The starting design is a nanobody (VHH) that sits on its target, a GCN5-related N-acetyltransferase family protein from Sphingobium, through CDR2 and CDR3. Nothing here comes from experiment: structures and binding effects alike are computed predictions.

Target sequence: MDELQNVRDNEGEGRYELEGEGGTAIATYDRRDGALVFTHTQVPKALEGQGIASRLIAGALADVREKGLKVVPLCGFVAGYLDRHPEDQDLLALDAPG

Starting design: QVQLVESGGGLVQPGGSLRLSCAASGFTFSDTVMGWFRQDPGKEREFVAALLWSYGVPAYADSVKGRFTISRDNAKNTLYLQMNNPKPEDTAVYYCARSRSVLHYDSPEYYDYWGQGTQVTVSS

Predicted structure:
Amino acid sequence: MDELQNVRDNEGEGRYELEGEGGTAIATYDRRDGALVFTHTQVPKALEGQGIASRLIAGALADVREKGLKVVPLCGFVAGYLDRHPEDQDLLALDAPG
Amino acid sequence: QVQLVESGGGLVQPGGSLRLSCAASGFTFSDTVMGWFRQDPGKEREFVAALLWSYGVPAYADSVKGRFTISRDNAKNTLYLQMNNPKPEDTAVYYCARSRSVLHYDSPEYYDYWGQGTQVTVSS
Repeated sequence: MDELQNVRDNEGEGRYELEGEGGTAIATYDRRDGALVFTHTQVPKALEGQGIASRLIAGALADVREKGLKVVPLCGFVAGYLDRHPEDQDLLALDAPG
Repeated sequence: QVQLVESGGGLVQPGGSLRLSCAASGFTFSDTVMGWFRQDPGKEREFVAALLWSYGVPAYADSVKGRFTISRDNAKNTLYLQMNNPKPEDTAVYYCARSRSVLHYDSPEYYDYWGQGTQVTVSS
């Protein structure tokens, strides 16, 4: 099963969702000027320890890239993921390395 | 030269309110993360709130969410921290700081300029 294809952009609620056994992990965002500002990530207790937050964020970033958008990670889960995955840091909207 | 000057600290009663200001100069704000941190004597600086200046989007520590509001006034190059319903645990020196790193907005080591701090004391 390709779990990344199950990450869904719920545009009406401003969040990415990944359903798992026992709940839904969500990553909430505000859309601004060609970017998504991630503000909160919530993983149900029943889904902890299964790598679901990483899969959710990976799927969200893949969708962001496909849509030609940028990311502002004002959320510890998203910021931590990007810190560990330099290959995705080209998506950062406000990172101005010299 | 970059300068950050805090003001507005003082004594406040629990359940009251206090507004901190940070007058900033010497840099262009458009790609800047501005933050508020606080520190008790003998402890490390603790993240309170950050604001992504160009987007106006805030982030908050869980301990202050719903009680404190970070905001800005672009015309005055001034950052604010509105402290509503303060608790004795909020007693600290509050610092305004600037960073160019959004990935580490809650990590004091990634802030390159700091104000001198303003004392907030919440009576018990």

Numbering is sequential along each chain and follows no antibody scheme. In CDR2, the binder's Y55 lies against target strand residues R32, A35 and V72, with a backbone hydrogen bond to R32. Binder L52 also meets target V72, and binder V57 meets target V37. The target's loop residue L74 is shared by the binder's V57, A59 and Y105. In CDR3, V102 rests on target P73, L103 lies against target L82 and L92, and H104 hydrogen-bonds to D83 on a target helix. Each mutant is compared with the parent, meaning the best design up to that point.

Y55->W, in CDR2, gives a predicted loss. The tyrosine covers target R32, A35 and V72, whereas the tryptophan mutant cannot be placed reliably. The larger ring may be too bulky for this patch of strand.

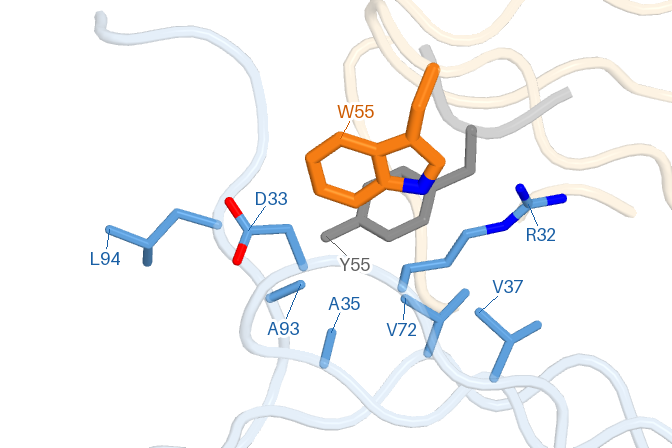
Y55->W, with the old side chain in gray, the new one in orange, and target residues including R32, A35 and V72 in blue. Throughout, dashed lines are the polar contacts of just the one model drawn; the description keeps to bonds found in a majority of the models.

With Y55->F, predicted affinity is probably lower. Phenylalanine keeps the ring that meets the target strands and removes only the hydroxyl. No dependable pose emerges, so the contacts cannot explain the difference, and the parent stands.

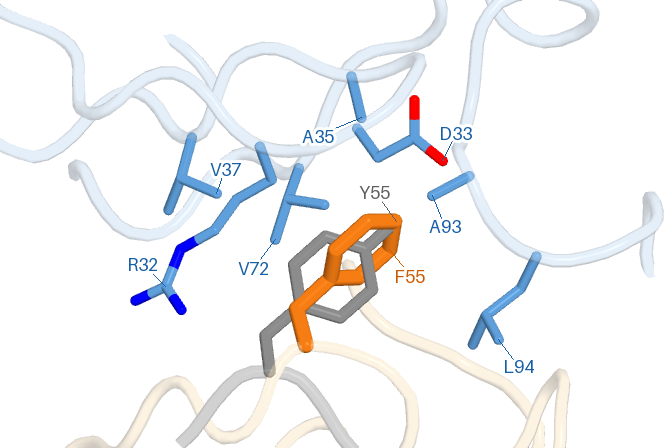
Y55->F beside target R32, A35 and V72.

The CDR3 mutant L103->I is less likely to bind, by the model. Leucine reaches target L82 and L92, while the isoleucine's position is uncertain. Both are hydrophobic and equal in size, which suggests that the site is sensitive to where the side chain branches.

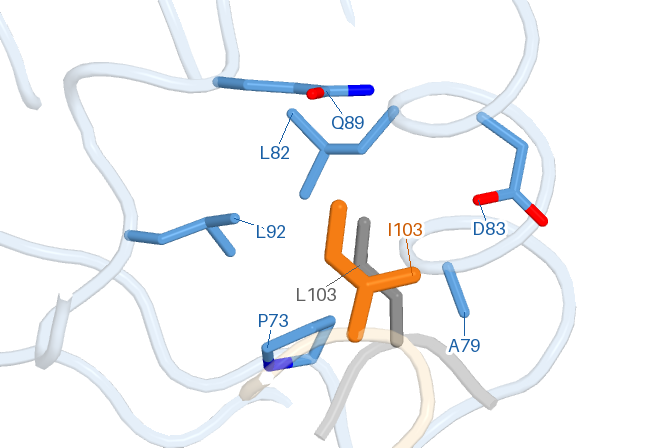
L103->I among target P73, L82 and L92.

V57->N lowers predicted affinity. Valine offers a nonpolar surface to target V37 and L74, and with an amide in its place the model settles on no clear arrangement. A polar group is plausibly a poor partner for these two aliphatic residues.

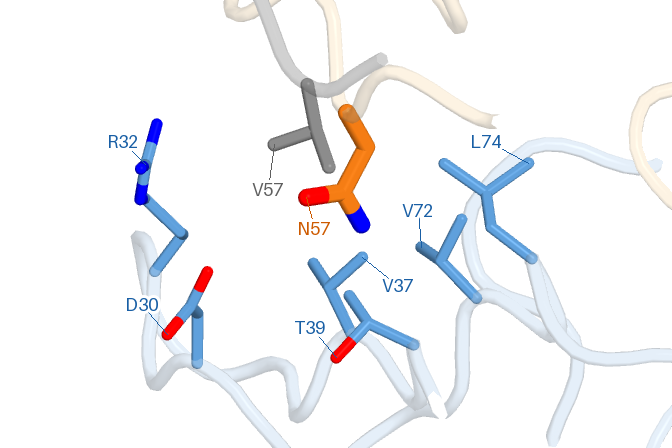
V57->N overlaid on the parent's pose, near target V37 and L74.

V57->R is also a predicted loss. The compact contact with target V37 and L74 gives way to an ill-defined complex. Arginine is long and charged, and either property could be unwelcome against a small hydrophobic patch.

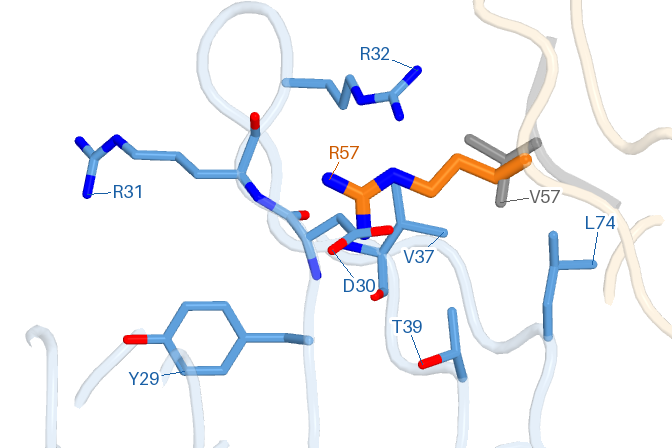
V57->R overlaid on the parent's pose, with target R32, V37 and L74.

For V57->D, the model again finds binding less likely. No trustworthy pose shows what replaces the valine's contacts with target V37 and L74. Neutral, positive and negative replacements all lose, so the likely common cause is the removal of a well-fitting nonpolar side chain.

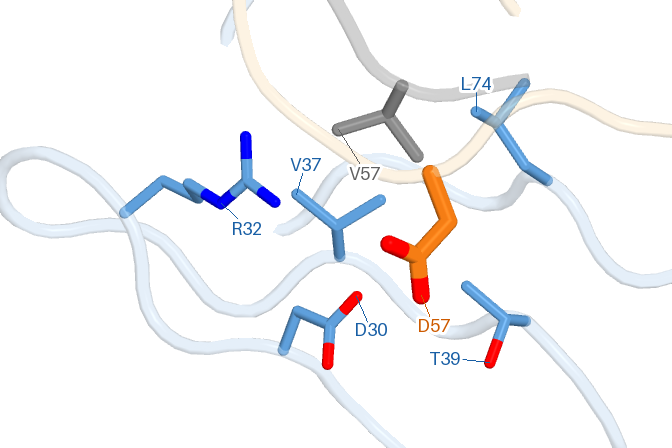
V57->D overlaid on the parent's pose, with target D30, R32, V37 and L74.

V102->I, in CDR3, comes out with lower predicted affinity. Valine sits on target P73, but the mutant's docking is unresolved. Isoleucine adds just one methylene group, so there may be little spare room beside the proline.

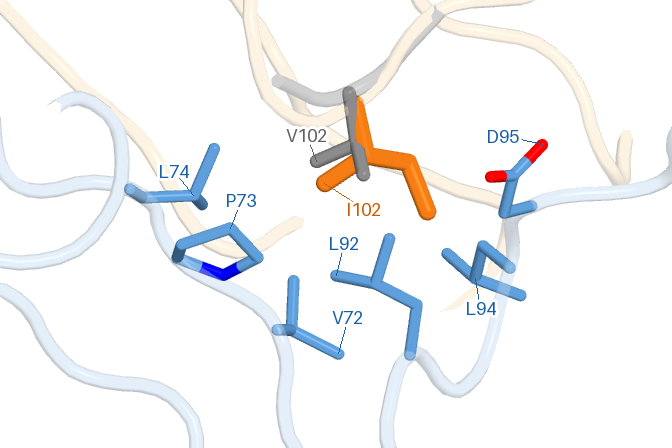
V102->I overlaid on the parent's pose, near target P73, L92 and L94.

Y105->R brings a predicted loss. The tyrosine lies against target L74, and the arginine mutant finds no convincing placement. An aromatic face presumably covers that leucine better than a flexible, charged chain can.

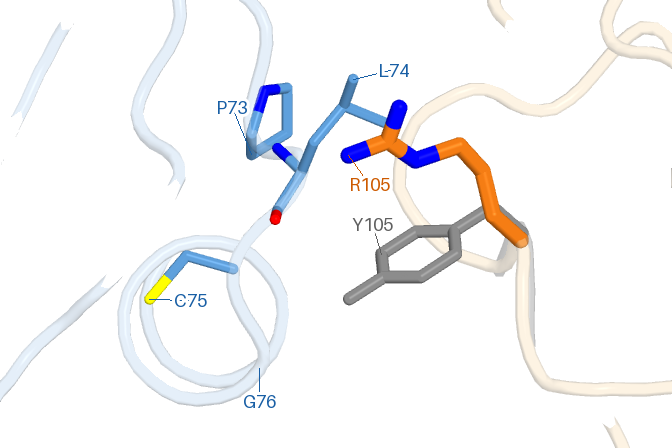
Y105->R overlaid on the parent's pose, beside target P73 and L74.

By the model, L103->M makes binding less likely. Methionine is hydrophobic too, yet no reliable pose shows it taking over the contacts with target L82 and L92. Together with the isoleucine result, this points to a preference for leucine's shape. The starting design is still the parent.

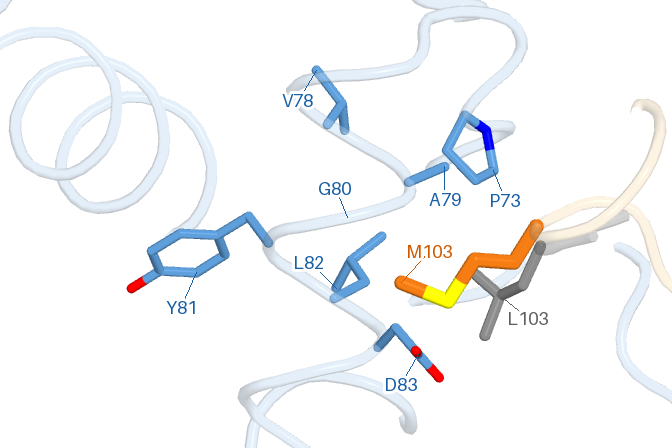
L103->M overlaid on the parent's pose, with target A79, L82 and D83.

P58->D, in CDR2, produces a large predicted gain. Proline and aspartate both only graze target L74. Elsewhere, binder V102 gains contact with target L92, and binder Y55 loses contact with target V72. Direct contacts at position 58 do not explain the result, though replacing a rigid proline may let the loop seat differently. This mutant becomes the parent.

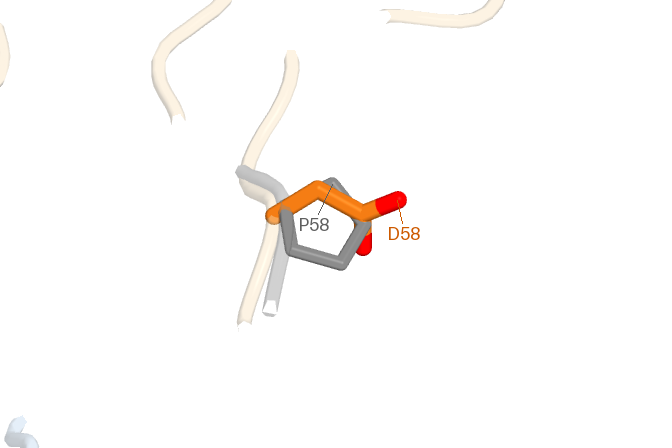
P58->D, with the old binder laid onto the new pose and no target residue near enough to draw.

D31->N, in CDR1, produces a large predicted loss. The binder's aspartate touches target D95, putting two negative charges close together, so a neutral amide might be expected to help. Instead the mutant has no well-defined pose. The contacts do not account for this, and D31 stays.

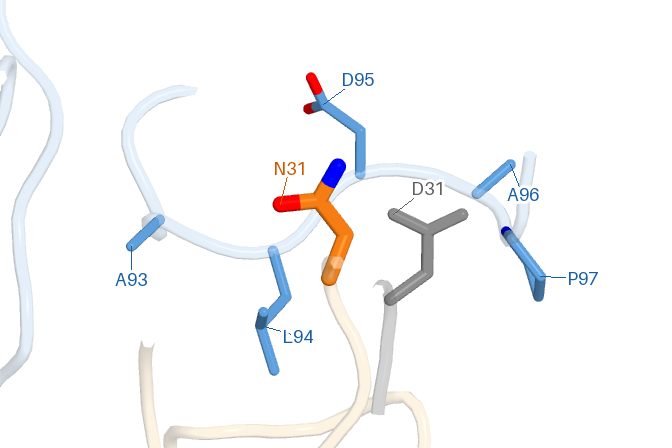
D31->N near target L94, D95 and P97.

With F29->L, also in CDR1, predicted affinity is higher. Neither side chain makes a lasting contact with the target, so the effect is presumably indirect. This position usually faces into the nanobody, where a smaller hydrophobic residue could adjust the loop's shape. The parent now carries F29->L/P58->D.

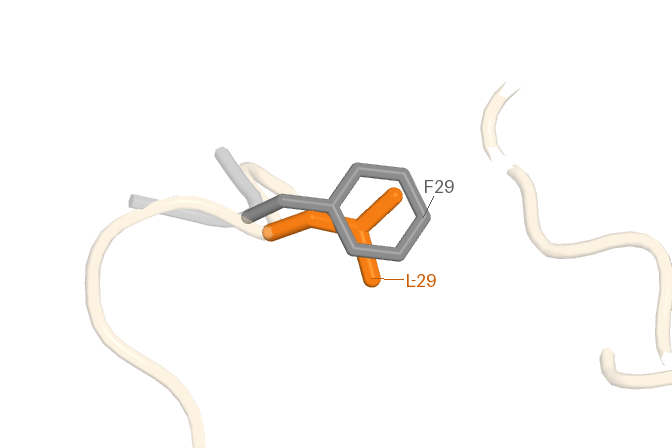
F29->L, with no target residue within drawing range.

The CDR3 mutant R100->I is far less likely to bind, by the model. Arginine only brushes target L94 in the parent, and the isoleucine mutant cannot be positioned with confidence. So light a contact does not explain so large an effect.

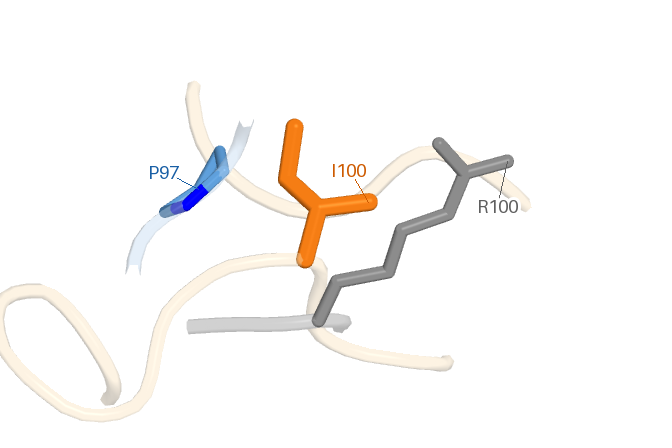
R100->I overlaid on the parent's pose, with target P97.

R100->T leaves predicted affinity much lower as well. Threonine skims target L94 just as arginine does, so the contacts again offer little explanation. Both replacements are shorter, uncharged and branched near the backbone, which suggests that arginine's reach, charge or effect on loop shape matters.

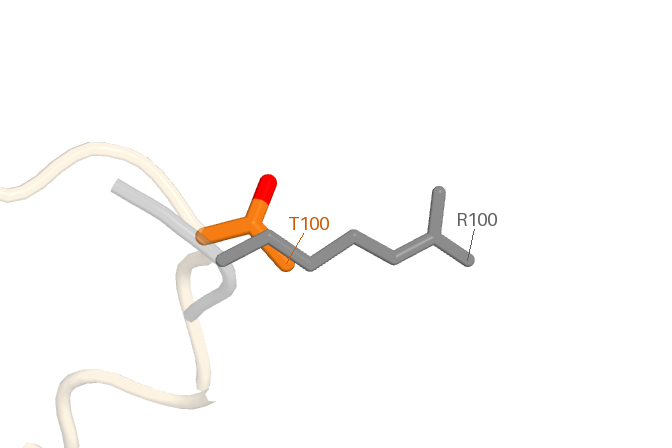
R100->T, with no target residue close enough to show.

Y55->L yields a predicted gain. In this parent the tyrosine rests on target A35 and A93, whereas leucine makes only glancing contact with target R32, D33, A35, V72 and A93. Binder L52 also loses its contact with target V72. Tighter packing is therefore an unlikely explanation, but a smaller side chain may let the rest of the interface settle. The parent becomes F29->L/Y55->L/P58->D.

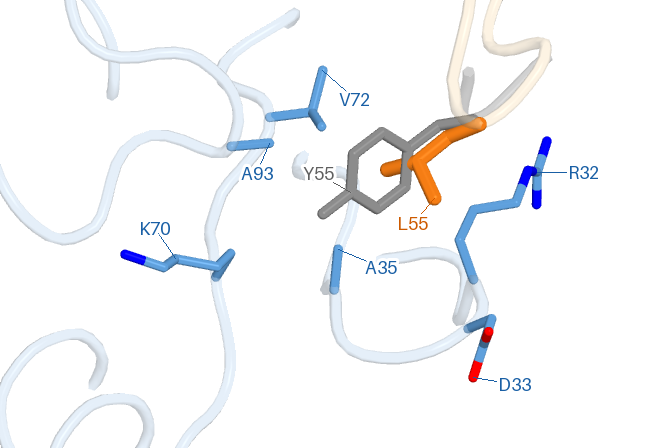
Y55->L among target R32, D33, A35, V72 and A93.

V57->I sharply lowers predicted affinity. Valine now lies against target R32 and V37, and isoleucine keeps both while also reaching target V72. The added contact brings no benefit, perhaps because the extra bulk disturbs how CDR2 sits on the strands. Taken with the polar replacements, this suggests that size matters here as well as hydrophobicity.

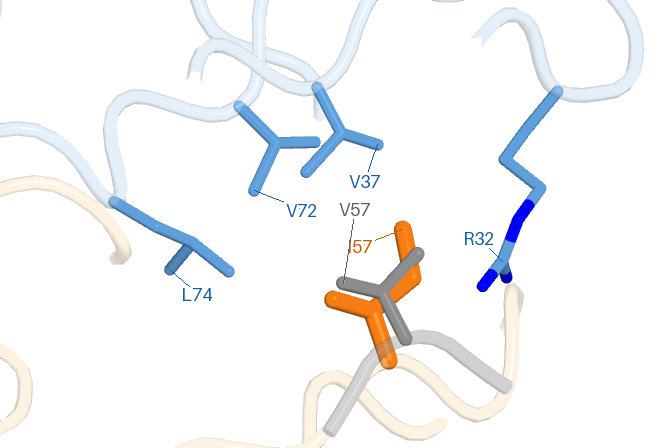
V57->I against target R32, V37, V72 and L74.

R100->T, made this time on the parent that carries L55, is a predicted loss. Here arginine lies against P97 in a target loop, while threonine gives up that contact and only grazes target L94. This fits the idea that a long side chain is useful, and R100 is retained.

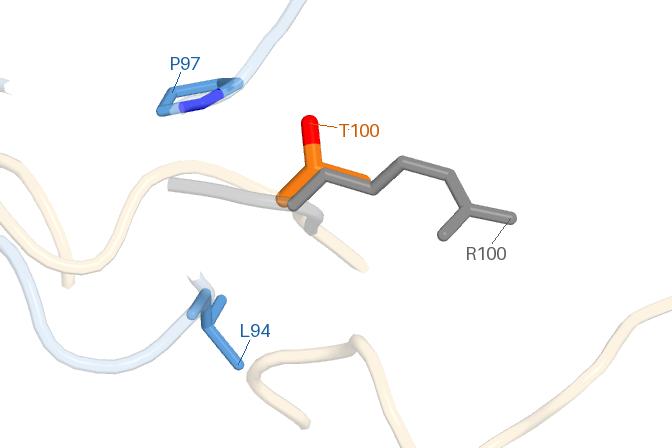
R100->T with target L94 and P97.

Y105->H is less likely to bind, according to the model. Histidine keeps the tyrosine's contact with target L74, and binder H104 gains one with target A79, so no missing contact explains the outcome. As with arginine, a more polar side chain may simply cover the leucine less well. The parent is unchanged.

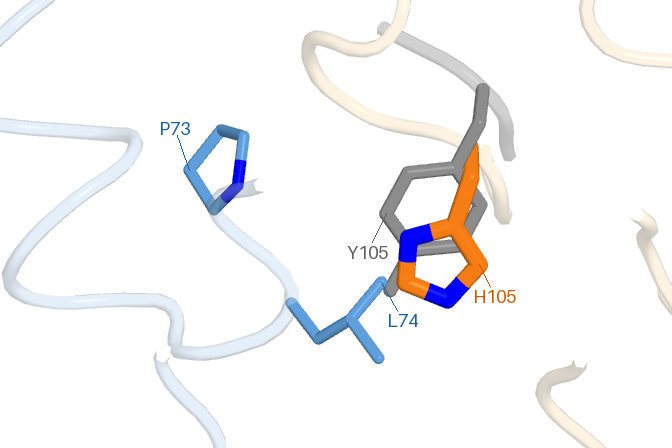
Y105->H beside target P73 and L74.

The best design overall is F29->L/Y55->L/P58->D. It is a large predicted gain over the start, and its interface is modelled with moderate confidence.

Final design: QVQLVESGGGLVQPGGSLRLSCAASGFTLSDTVMGWFRQDPGKEREFVAALLWSLGVDAYADSVKGRFTISRDNAKNTLYLQMNNPKPEDTAVYYCARSRSVLHYDSPEYYDYWGQGTQVTVSS

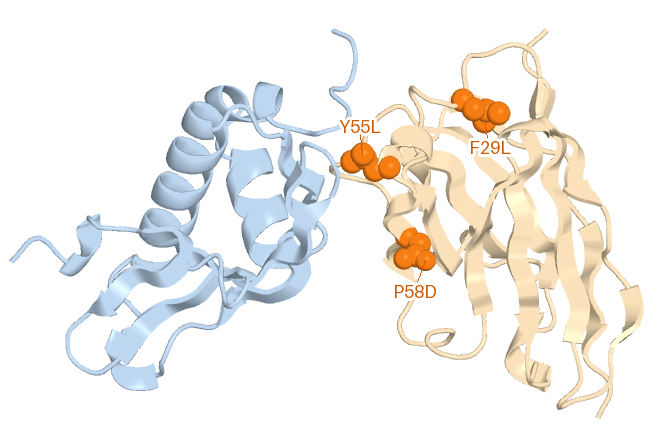
The whole final complex, with the target in pale blue, the binder in pale orange and the side chains changed by F29->L/Y55->L/P58->D as orange spheres.

Against this target, the predictions favor closely fitted nonpolar contacts, carried largely by CDR3. They prefer valine at binder position 102, against target P73, L92 and L94, and leucine at 103, against target P73, L92 and the helix residues A79, L82 and D83. Binder H104 supplies the hydrogen bond to target D83, although no mutant tests it. Tyrosine is favored at 105, covering target L74, and a long arginine at 100, reaching target P97.

In CDR2, the predictions favor a small nonpolar valine at 57, against target R32 and V37. Binder L52 and A59, both untested, meet target L94 and L74 respectively. The predicted gains all come from binder residues that end up with little or no direct contact: aspartate at 58 and leucines at 29 and 55. The model disfavors polar or larger residues at 57, extra bulk at 102, isoleucine or methionine at 103, arginine or histidine at 105, short branched residues at 100 and tryptophan at 55. It also prefers binder D31 to asparagine, despite the like charge of target D95 nearby.